Researcher: How does the starting design, a 72-residue minibinder, sit on its target, shikimate kinase from Ruminococcus?

Target: MHNITLIGMPGSGKTTFGKTLAAGLSYHFIDTDDVIIQTYHKPLMELIDEYGTEGFITLEGKVLQSIYTNQAVISTGGSAVYSDDAMQYLKSTGIVIYLHHQLDVLAQRVGNLVTRGVVCHSGCTTLEDLYEERCPLYEKYADLTVDFTGCSVEQCSEKLLKTVQAYLKEHPNC

Starting binder: MSGFDRFLALFRDEEERAFNRRQYAYLLRQLSPAAVEAFYREAYRIVRQVRDPAERRRVGHDLLEGLYRAMR

Here is the predicted structure of the unmutated complex.
């Protein structure tokens, strides 16, 4: 299988850049949150409320391992890396790419997503804790890291596409 | 009075109020207090304009789901 799984912090652009990447490759695009919602017929809010944080991570891990597809860009939730079994499965179906941003860029993006027109000046504190906890996990599971430091949105999309195209040329399917 | 207290005051049903308290506690573990305050101030402004209690609940749930997806 030749799938491309995107991992990274909230605000890293997994969905935005993932859609552009999929279009550039003529691959399917899969948002794993949609798969979770479709599998359980419940919004994420209700699943998190019912199962709690740890239960949701377990549930997410099972759903990720149920994805059977080829030539897809798979955008994961930021907590997917807490499930080793799910990450090993995703790595077995293709390449896992870590979308890396500096923390200050992530903080601005997450603040904008949270409020849509209300800028949160102090949103960085919890995100800093997540960054420190999760970045080692993203690095552990990533087959490749794409660093978006200093990139515009268009440059990020171009960098990601070129990186993936180079990988696919060197790893042709038999 | 916090944005969450104002938002919560829009709901009379005790199960809905308990649900929203659980979401608030969860969000405070995920986001800074200022980010959670900003969300609930905006949620209050939107939901208070909705007259029908069932529709208030639905709009509130949609806003929370949007936040949960944005946090992922």
């Amino acid at each position: 299988m030749h799938n491309i799984t995107l991992i990274g912090m909230p605000g890293s652009g997994k969905t935005t850049f993932g859609k552009t990447l999929a279009a550039g490759l003529s691959y399917h695009f899969i948002d794993t949150d949609d798969v979770i919602i479709q599998t359980y017929h419940k919004p994420l809010m209700e699943l998190i409320d019912e199962y709690g944080t740890e239960g949701f991570i377990t549930l997410e891990g099972k759903v990720l391992q149920s994805i059977y597809t080829n030539q897809a860009v798979i955008s994961t939730g930021g907590s997917a890396v807490y499930s080793d079994d799910a990450m090993q499965y995703l790595k077995s179906t293709g390449i896992v790419i870590y979308l890396h941003h500096q923390l200050d860029v992530l903080a601005q993006r997450v603040g904008n997503l949270v409020t849509r027109g209300v800028v949160c000046h102090s949103g960085c504190t919890t995100l800093e804790d997540l960054y420190e906890e999760r970045c080692p996990l993203y690095e552990k599971y990533a087959d490749l890291t794409v660093d978006f430091t200093g990139c515009s949105v268009e440059q990020c999309s171009e960098k990601l596409l070129k990186t993936v195209q180079a990988y696919l040329k060197e790893h042709p399917n038999c | 009075m916090s944005g969450f207290d104002r938002f919560l005051a829009l709901f009379r049903d005790e199960e809905e109020r308990a649900f929203n308290r659980r979401q608030y506690a969860y969000l405070l573990r995920q986001l800074s207090p200022a980010a959670v305050e900003a969300f609930y101030r905006e949620a209050y402004r939107i939901v208070r304009q909705v007259r029908d209690p069932a529709e208030r609940r639905r709009v509130g749930h949609d806003l929370l789901e949007g936040l949960y997806r944005a946090m992922r």

Modeller: All structures and effects on binding here are computed predictions, not measurements. The binder mainly uses helices 2 and 4. Its F19, H61, L64 and Y68 gather around target M45, while its R22 and Q23 engage target D49. Binder E65 hydrogen-bonds to the backbone of target L44 and M45. Binder R69 forms salt bridges with target D31 and D34, and the terminal R72 with target D33 and E60.

Researcher: What does Y26R do in the binder's helix 2?

Modeller: Predicted binding is stronger, and this design becomes the baseline. Arginine lies against target I48 as tyrosine did, and binder S32 and R72 gain hydrogen bonds to the target backbone. A positive charge may suit the neighbourhood of target D49, though no new salt bridge appears.

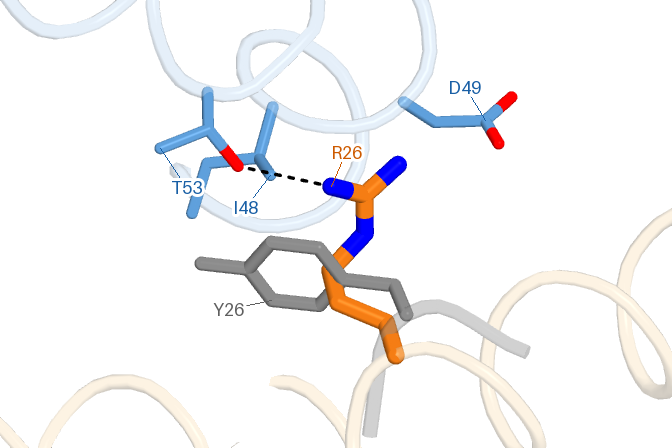
Y26R beside target I48, D49 and T53, with the old side chain gray, the new one orange and target residues blue. The close-ups each come from a single predicted structure, whose polar contacts are dashed; a bond that most other predictions lack is treated as absent in the text.

Researcher: And Q30P, at the end of that helix?

Modeller: The modelled interface deteriorates. Either residue only grazes target T126 and L127, but binder S32 loses its hold on target G123, and binder R72 leaves target L44. Proline's restricted backbone may disturb the following loop.

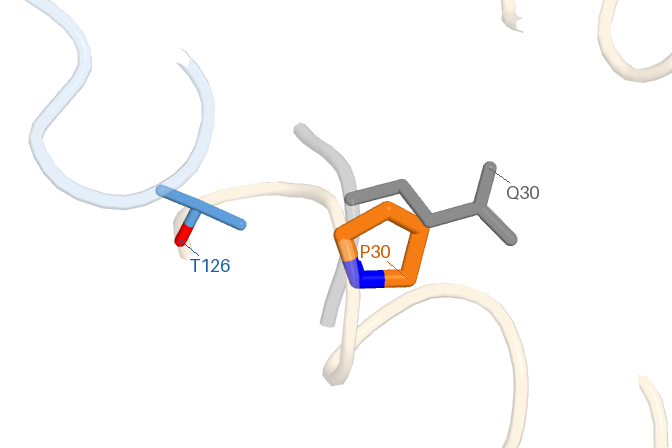
Q30P near target T126.

Researcher: What about A35F in helix 3?

Modeller: The score is about level, so the baseline stays. Alanine brushes target V114 and C120, whereas the larger ring finds no consistent contact. Binder L31 also loses its backbone hydrogen bond to target T126.

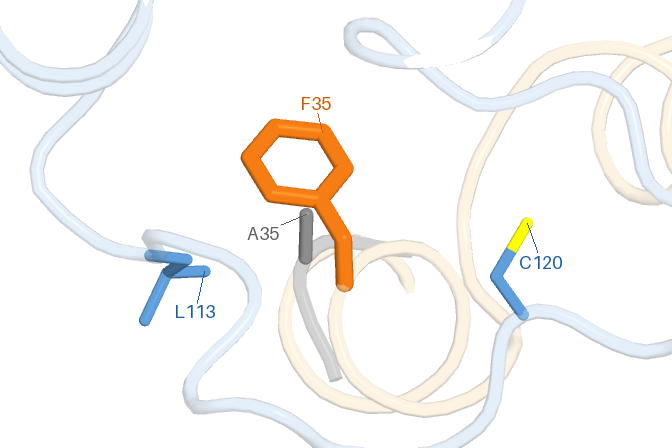
A35F with target L113 and C120.

Researcher: How do R26E, L28F, L31K and E65D fare together?

Modeller: This design is far inferior by the score, and has no reliable placement on the target. Glutamate at 26 puts negative charge near target D49, and aspartate at 65 may be too short to reach the target backbone. Either could matter, but the substitutions cannot be judged separately.

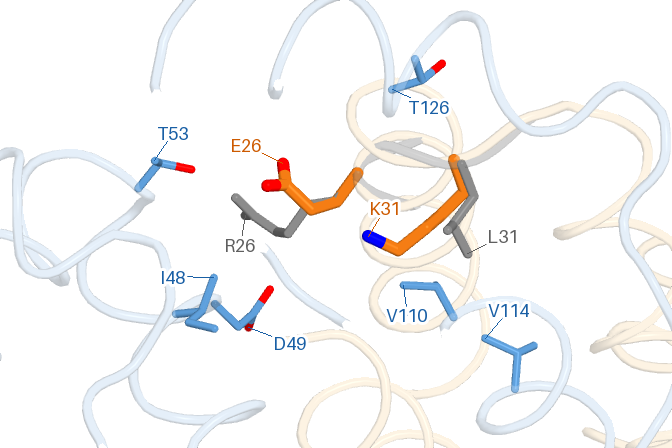
R26E and L31K, laid onto the earlier design's pose, with target I48, D49, T53, V110, V114 and T126.

Researcher: And R22M, L31R, A35V and Y68F?

Modeller: Predicted binding is much weaker, and how the binder docks becomes uncertain. Methionine cannot keep the salt bridge to target D49, and phenylalanine removes the hydroxyl from the ring that lay against target M45 and I48. No single substitution can be blamed.

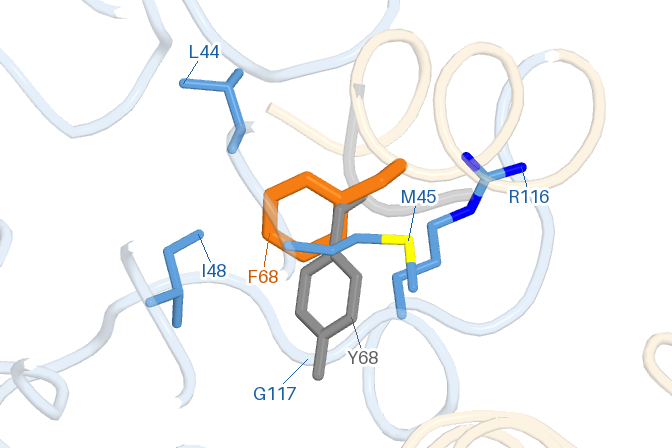
Y68F among target L44, M45, I48, R116 and G117.

Researcher: What happens with Q30T?

Modeller: The modelled interaction is essentially unchanged, and the substitution is not kept. Threonine, like glutamine, only skims target T126 and L127.

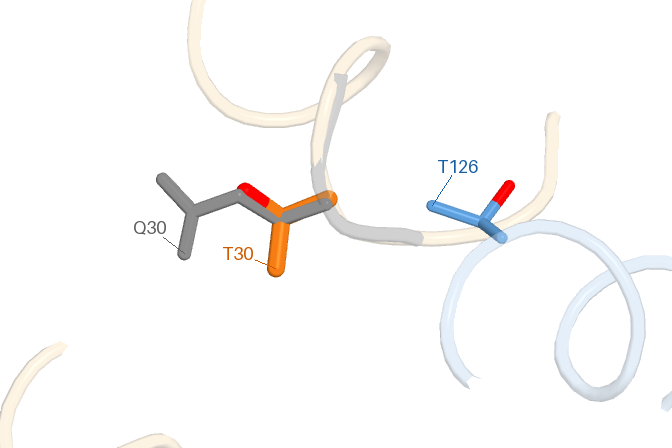
Q30T near target T126.

Researcher: What about A35F together with A43V, H61R and M71L?

Modeller: The modelled interface improves, and all four enter the baseline. Binder F35 now rests on target C120. Binder R61 keeps histidine's contact with target M45 and adds a salt bridge to target E46, while binder Q23 also reaches M45. On the binder, L71 grazes target V110 as well as P10, and position 43 still has no lasting contact. A35F alone was neutral, so the gain presumably needs at least one of its companions.

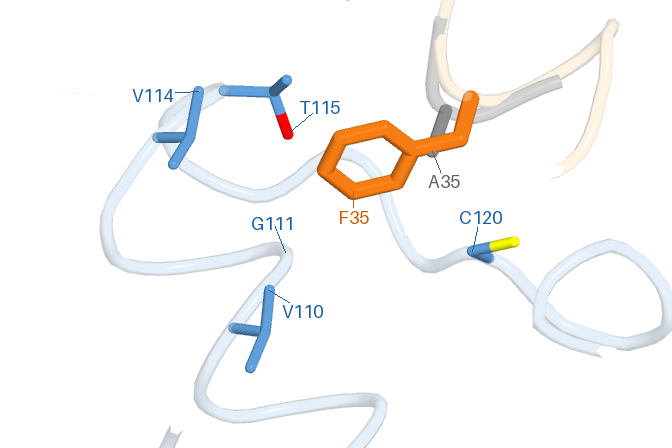
A35F with target V110, G111, V114, T115 and C120.

Researcher: How does R22Q in helix 2 compare?

Modeller: It is predicted to destabilize the complex greatly. The salt bridge to target D49 dwindles to a glancing contact, and binder F19, Q23 and Y68 lose packing on target D49, M45 and I48, respectively. Shorter, neutral glutamine apparently cannot replace a charge pair that steadies this whole patch.

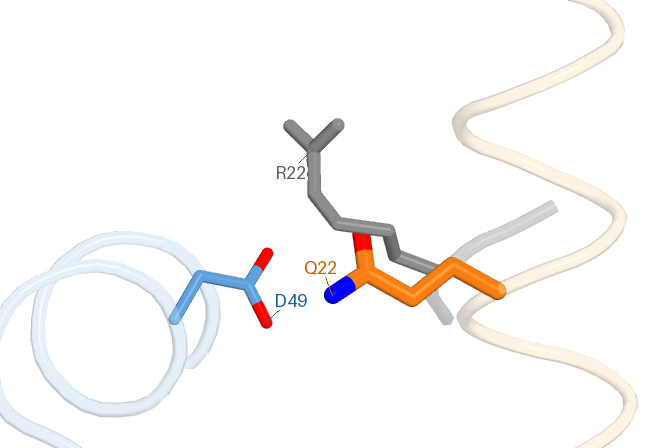
R22Q beside target D49.

Researcher: And D5E in helix 1?

Modeller: Predicted binding hardly moves, so aspartate stays. The charge is the same, and neither residue engages the target.

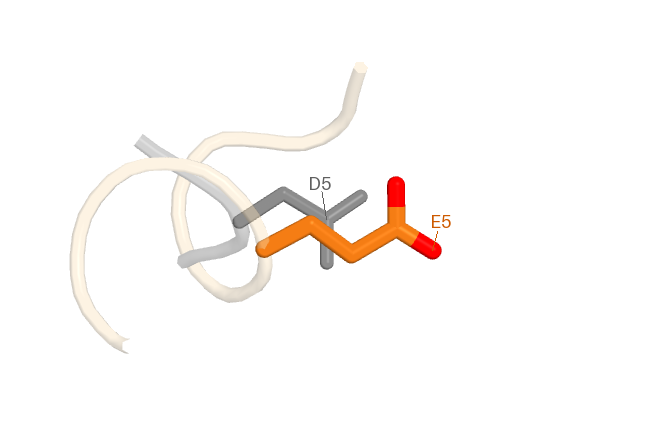
D5E, with no target residue close enough to draw.

Researcher: What does R72E do at the binder's C-terminus?

Modeller: The modelled interaction gets far weaker, leaving no dependable binding position. Arginine fits against target L44, F56 and G77, pairs with D33 and E60, and hydrogen-bonds to G78 and S79. Glutamate would bring negative charge into that acidic pocket, so repulsion is the likely cause.

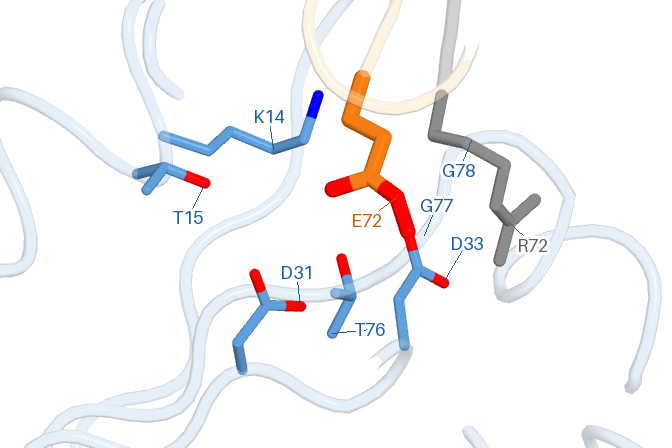
R72E with target K14, T15, D31, D33, T76, G77 and G78.

Researcher: What about D13S, in the loop after helix 1?

Modeller: That design is superior by the score and becomes the baseline. Neither residue makes a sustained contact with the target, so the contacts do not explain the gain.

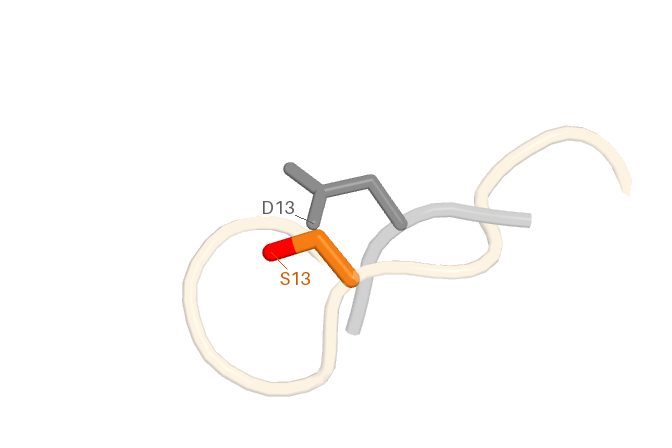
D13S, with no target residue within drawing range.

Researcher: And A34L in helix 3?

Modeller: The score stays much the same, and alanine is retained. Even with its longer hydrophobic side chain, leucine finds no regular partner on the target.

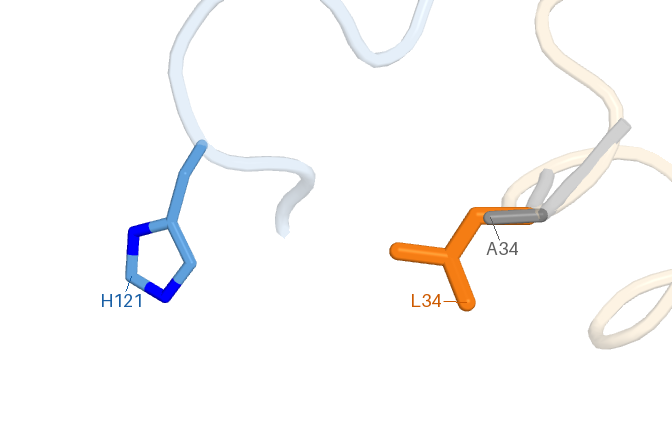
A34L near target H121.

Researcher: How does Q30T fare on the present baseline?

Modeller: Here predicted binding is weaker. Binder Q30 now hydrogen-bonds through its backbone to target T126, and threonine loses the backbone-to-backbone part of that link. Its branched side chain may matter only once this stretch is engaged, which would fit the earlier neutral result.

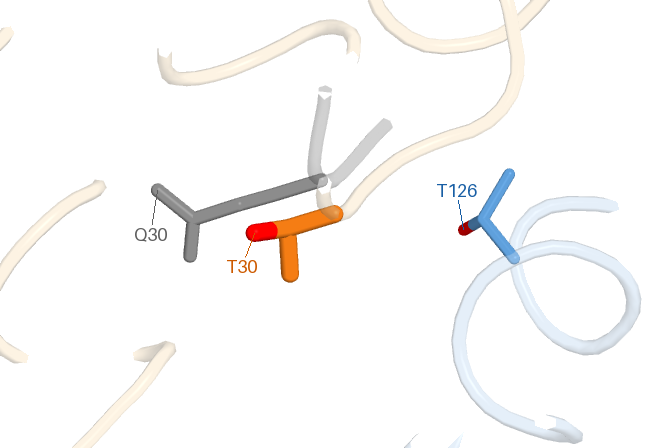
Q30T beside target T126.

Researcher: What about R12P, in the loop after helix 1?

Modeller: It is predicted to stabilize the complex and is carried forward. Neither residue engages the target, but the backbone of binder Q30 now hydrogen-bonds to target T125, and binder L31 settles on target C124. Meanwhile, binder Q23 leaves target M45, and binder R26 loses a hydrogen bond to target T53. Proline may stiffen its loop, though any effect on the interface is indirect.

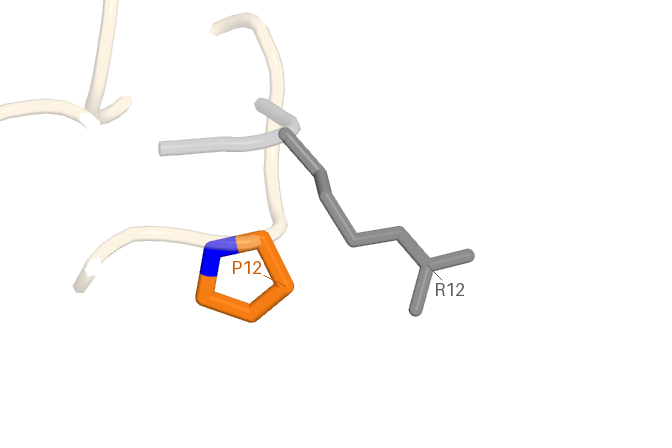
R12P, with no target residue near enough to show.

Researcher: What does E65L do in helix 4?

Modeller: The modelled interface deteriorates sharply, and the binder shifts. Leucine still touches target L44 and M45, but cannot accept hydrogen bonds from their backbone, and it loses target P43. Binder Q30 also lets go of target T125. New contacts, including a salt bridge from binder R69 to target D33, do not compensate, suggesting that glutamate's hydrogen bonds fix the binder's position.

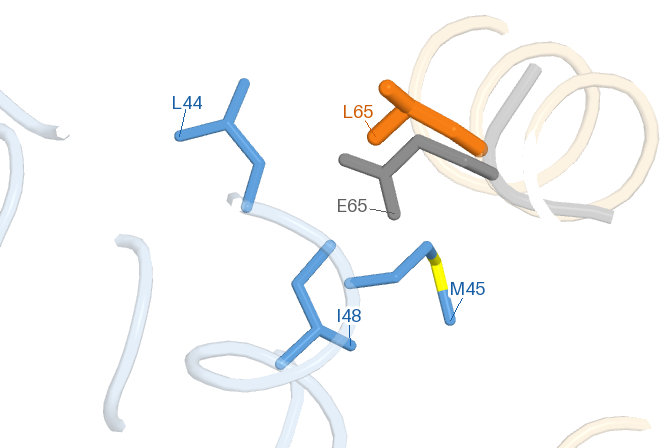
E65L with target L44, M45 and I48, the old binder laid onto the new pose.

Researcher: And L31I, in the loop after helix 2?

Modeller: The modelled interaction gets weaker. Leucine nestles against target G123 and C124, whereas isoleucine merely brushes T126, and binder Q30 loses its bonds to target T125. Despite some new packing elsewhere, branching closer to the backbone seems to fit this spot poorly.

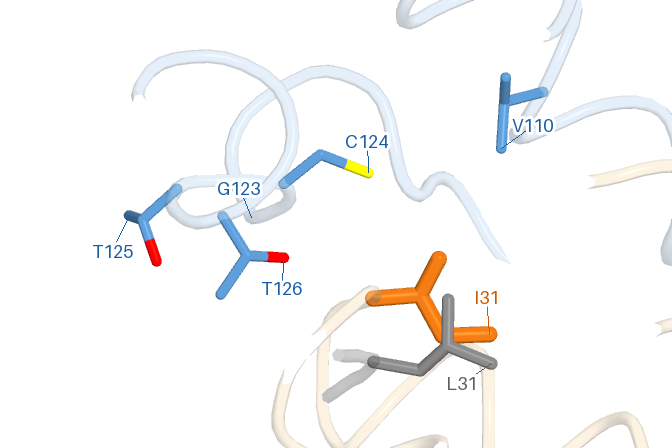
L31I with target V110, G123, C124, T125 and T126.

Researcher: What about L31S?

Modeller: Predicted binding is far weaker. Serine makes a backbone hydrogen bond to target T126 but gives up leucine's packing, and binder Q30 and S32 lose their bonds to target T125 and G123. Together with L31I, this suggests that both leucine's bulk and its shape hold the two loops together.

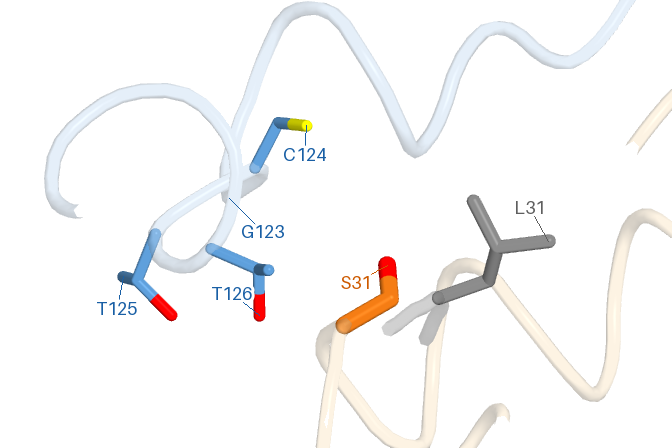
L31S with target G123, C124, T125 and T126.

Researcher: Which design is best overall?

Modeller: The baseline carrying R12P, D13S, Y26R, A35F, A43V, H61R and M71L. It is far superior to the start by the score, and its interface is predicted with confidence. Binder F35 now lies against target V114, T115, C120 and G123, although binder R61 no longer shows its salt bridge to target E46.

Final binder: MSGFDRFLALFPSEEERAFNRRQYARLLRQLSPAFVEAFYREVYRIVRQVRDPAERRRVGRDLLEGLYRALR

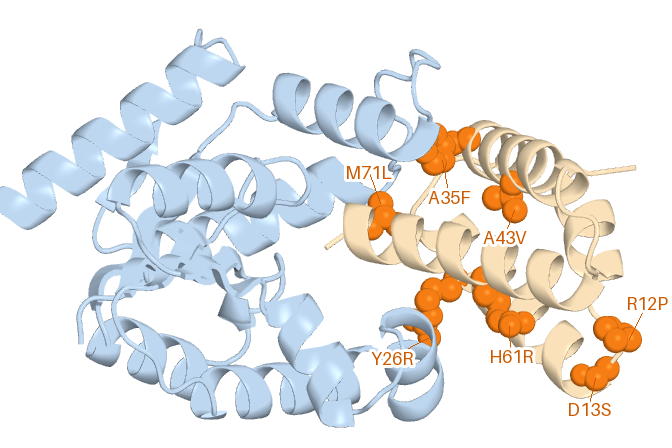
The final complex, with the target pale blue, the binder pale orange and side chains that differ from the start as orange spheres.

Researcher: So what does this target want from a binder?

Modeller: The predictions favor arginine at binder positions 22 and 72, facing target D49 and the D33/E60 pocket, and glutamate at 65 to bond with the backbone of target L44 and M45. Around these anchors, binder F19, L64 and Y68 cover target M45, and binder R69 pairs with target D31 and D34, although none of those four is tested alone. Arginine is preferred to tyrosine at binder 26.

At the target's G123 to T126 loop, the predictions favor binder L31, flanked by Q30 and S32 making backbone hydrogen bonds. Away from the interface, they favor binder P12 and S13, for unclear reasons. They argue against neutralizing binder R22, reversing the charge at 72, putting leucine at 65, placing proline or threonine at 30, or exchanging leucine at 31 for a smaller or differently branched side chain.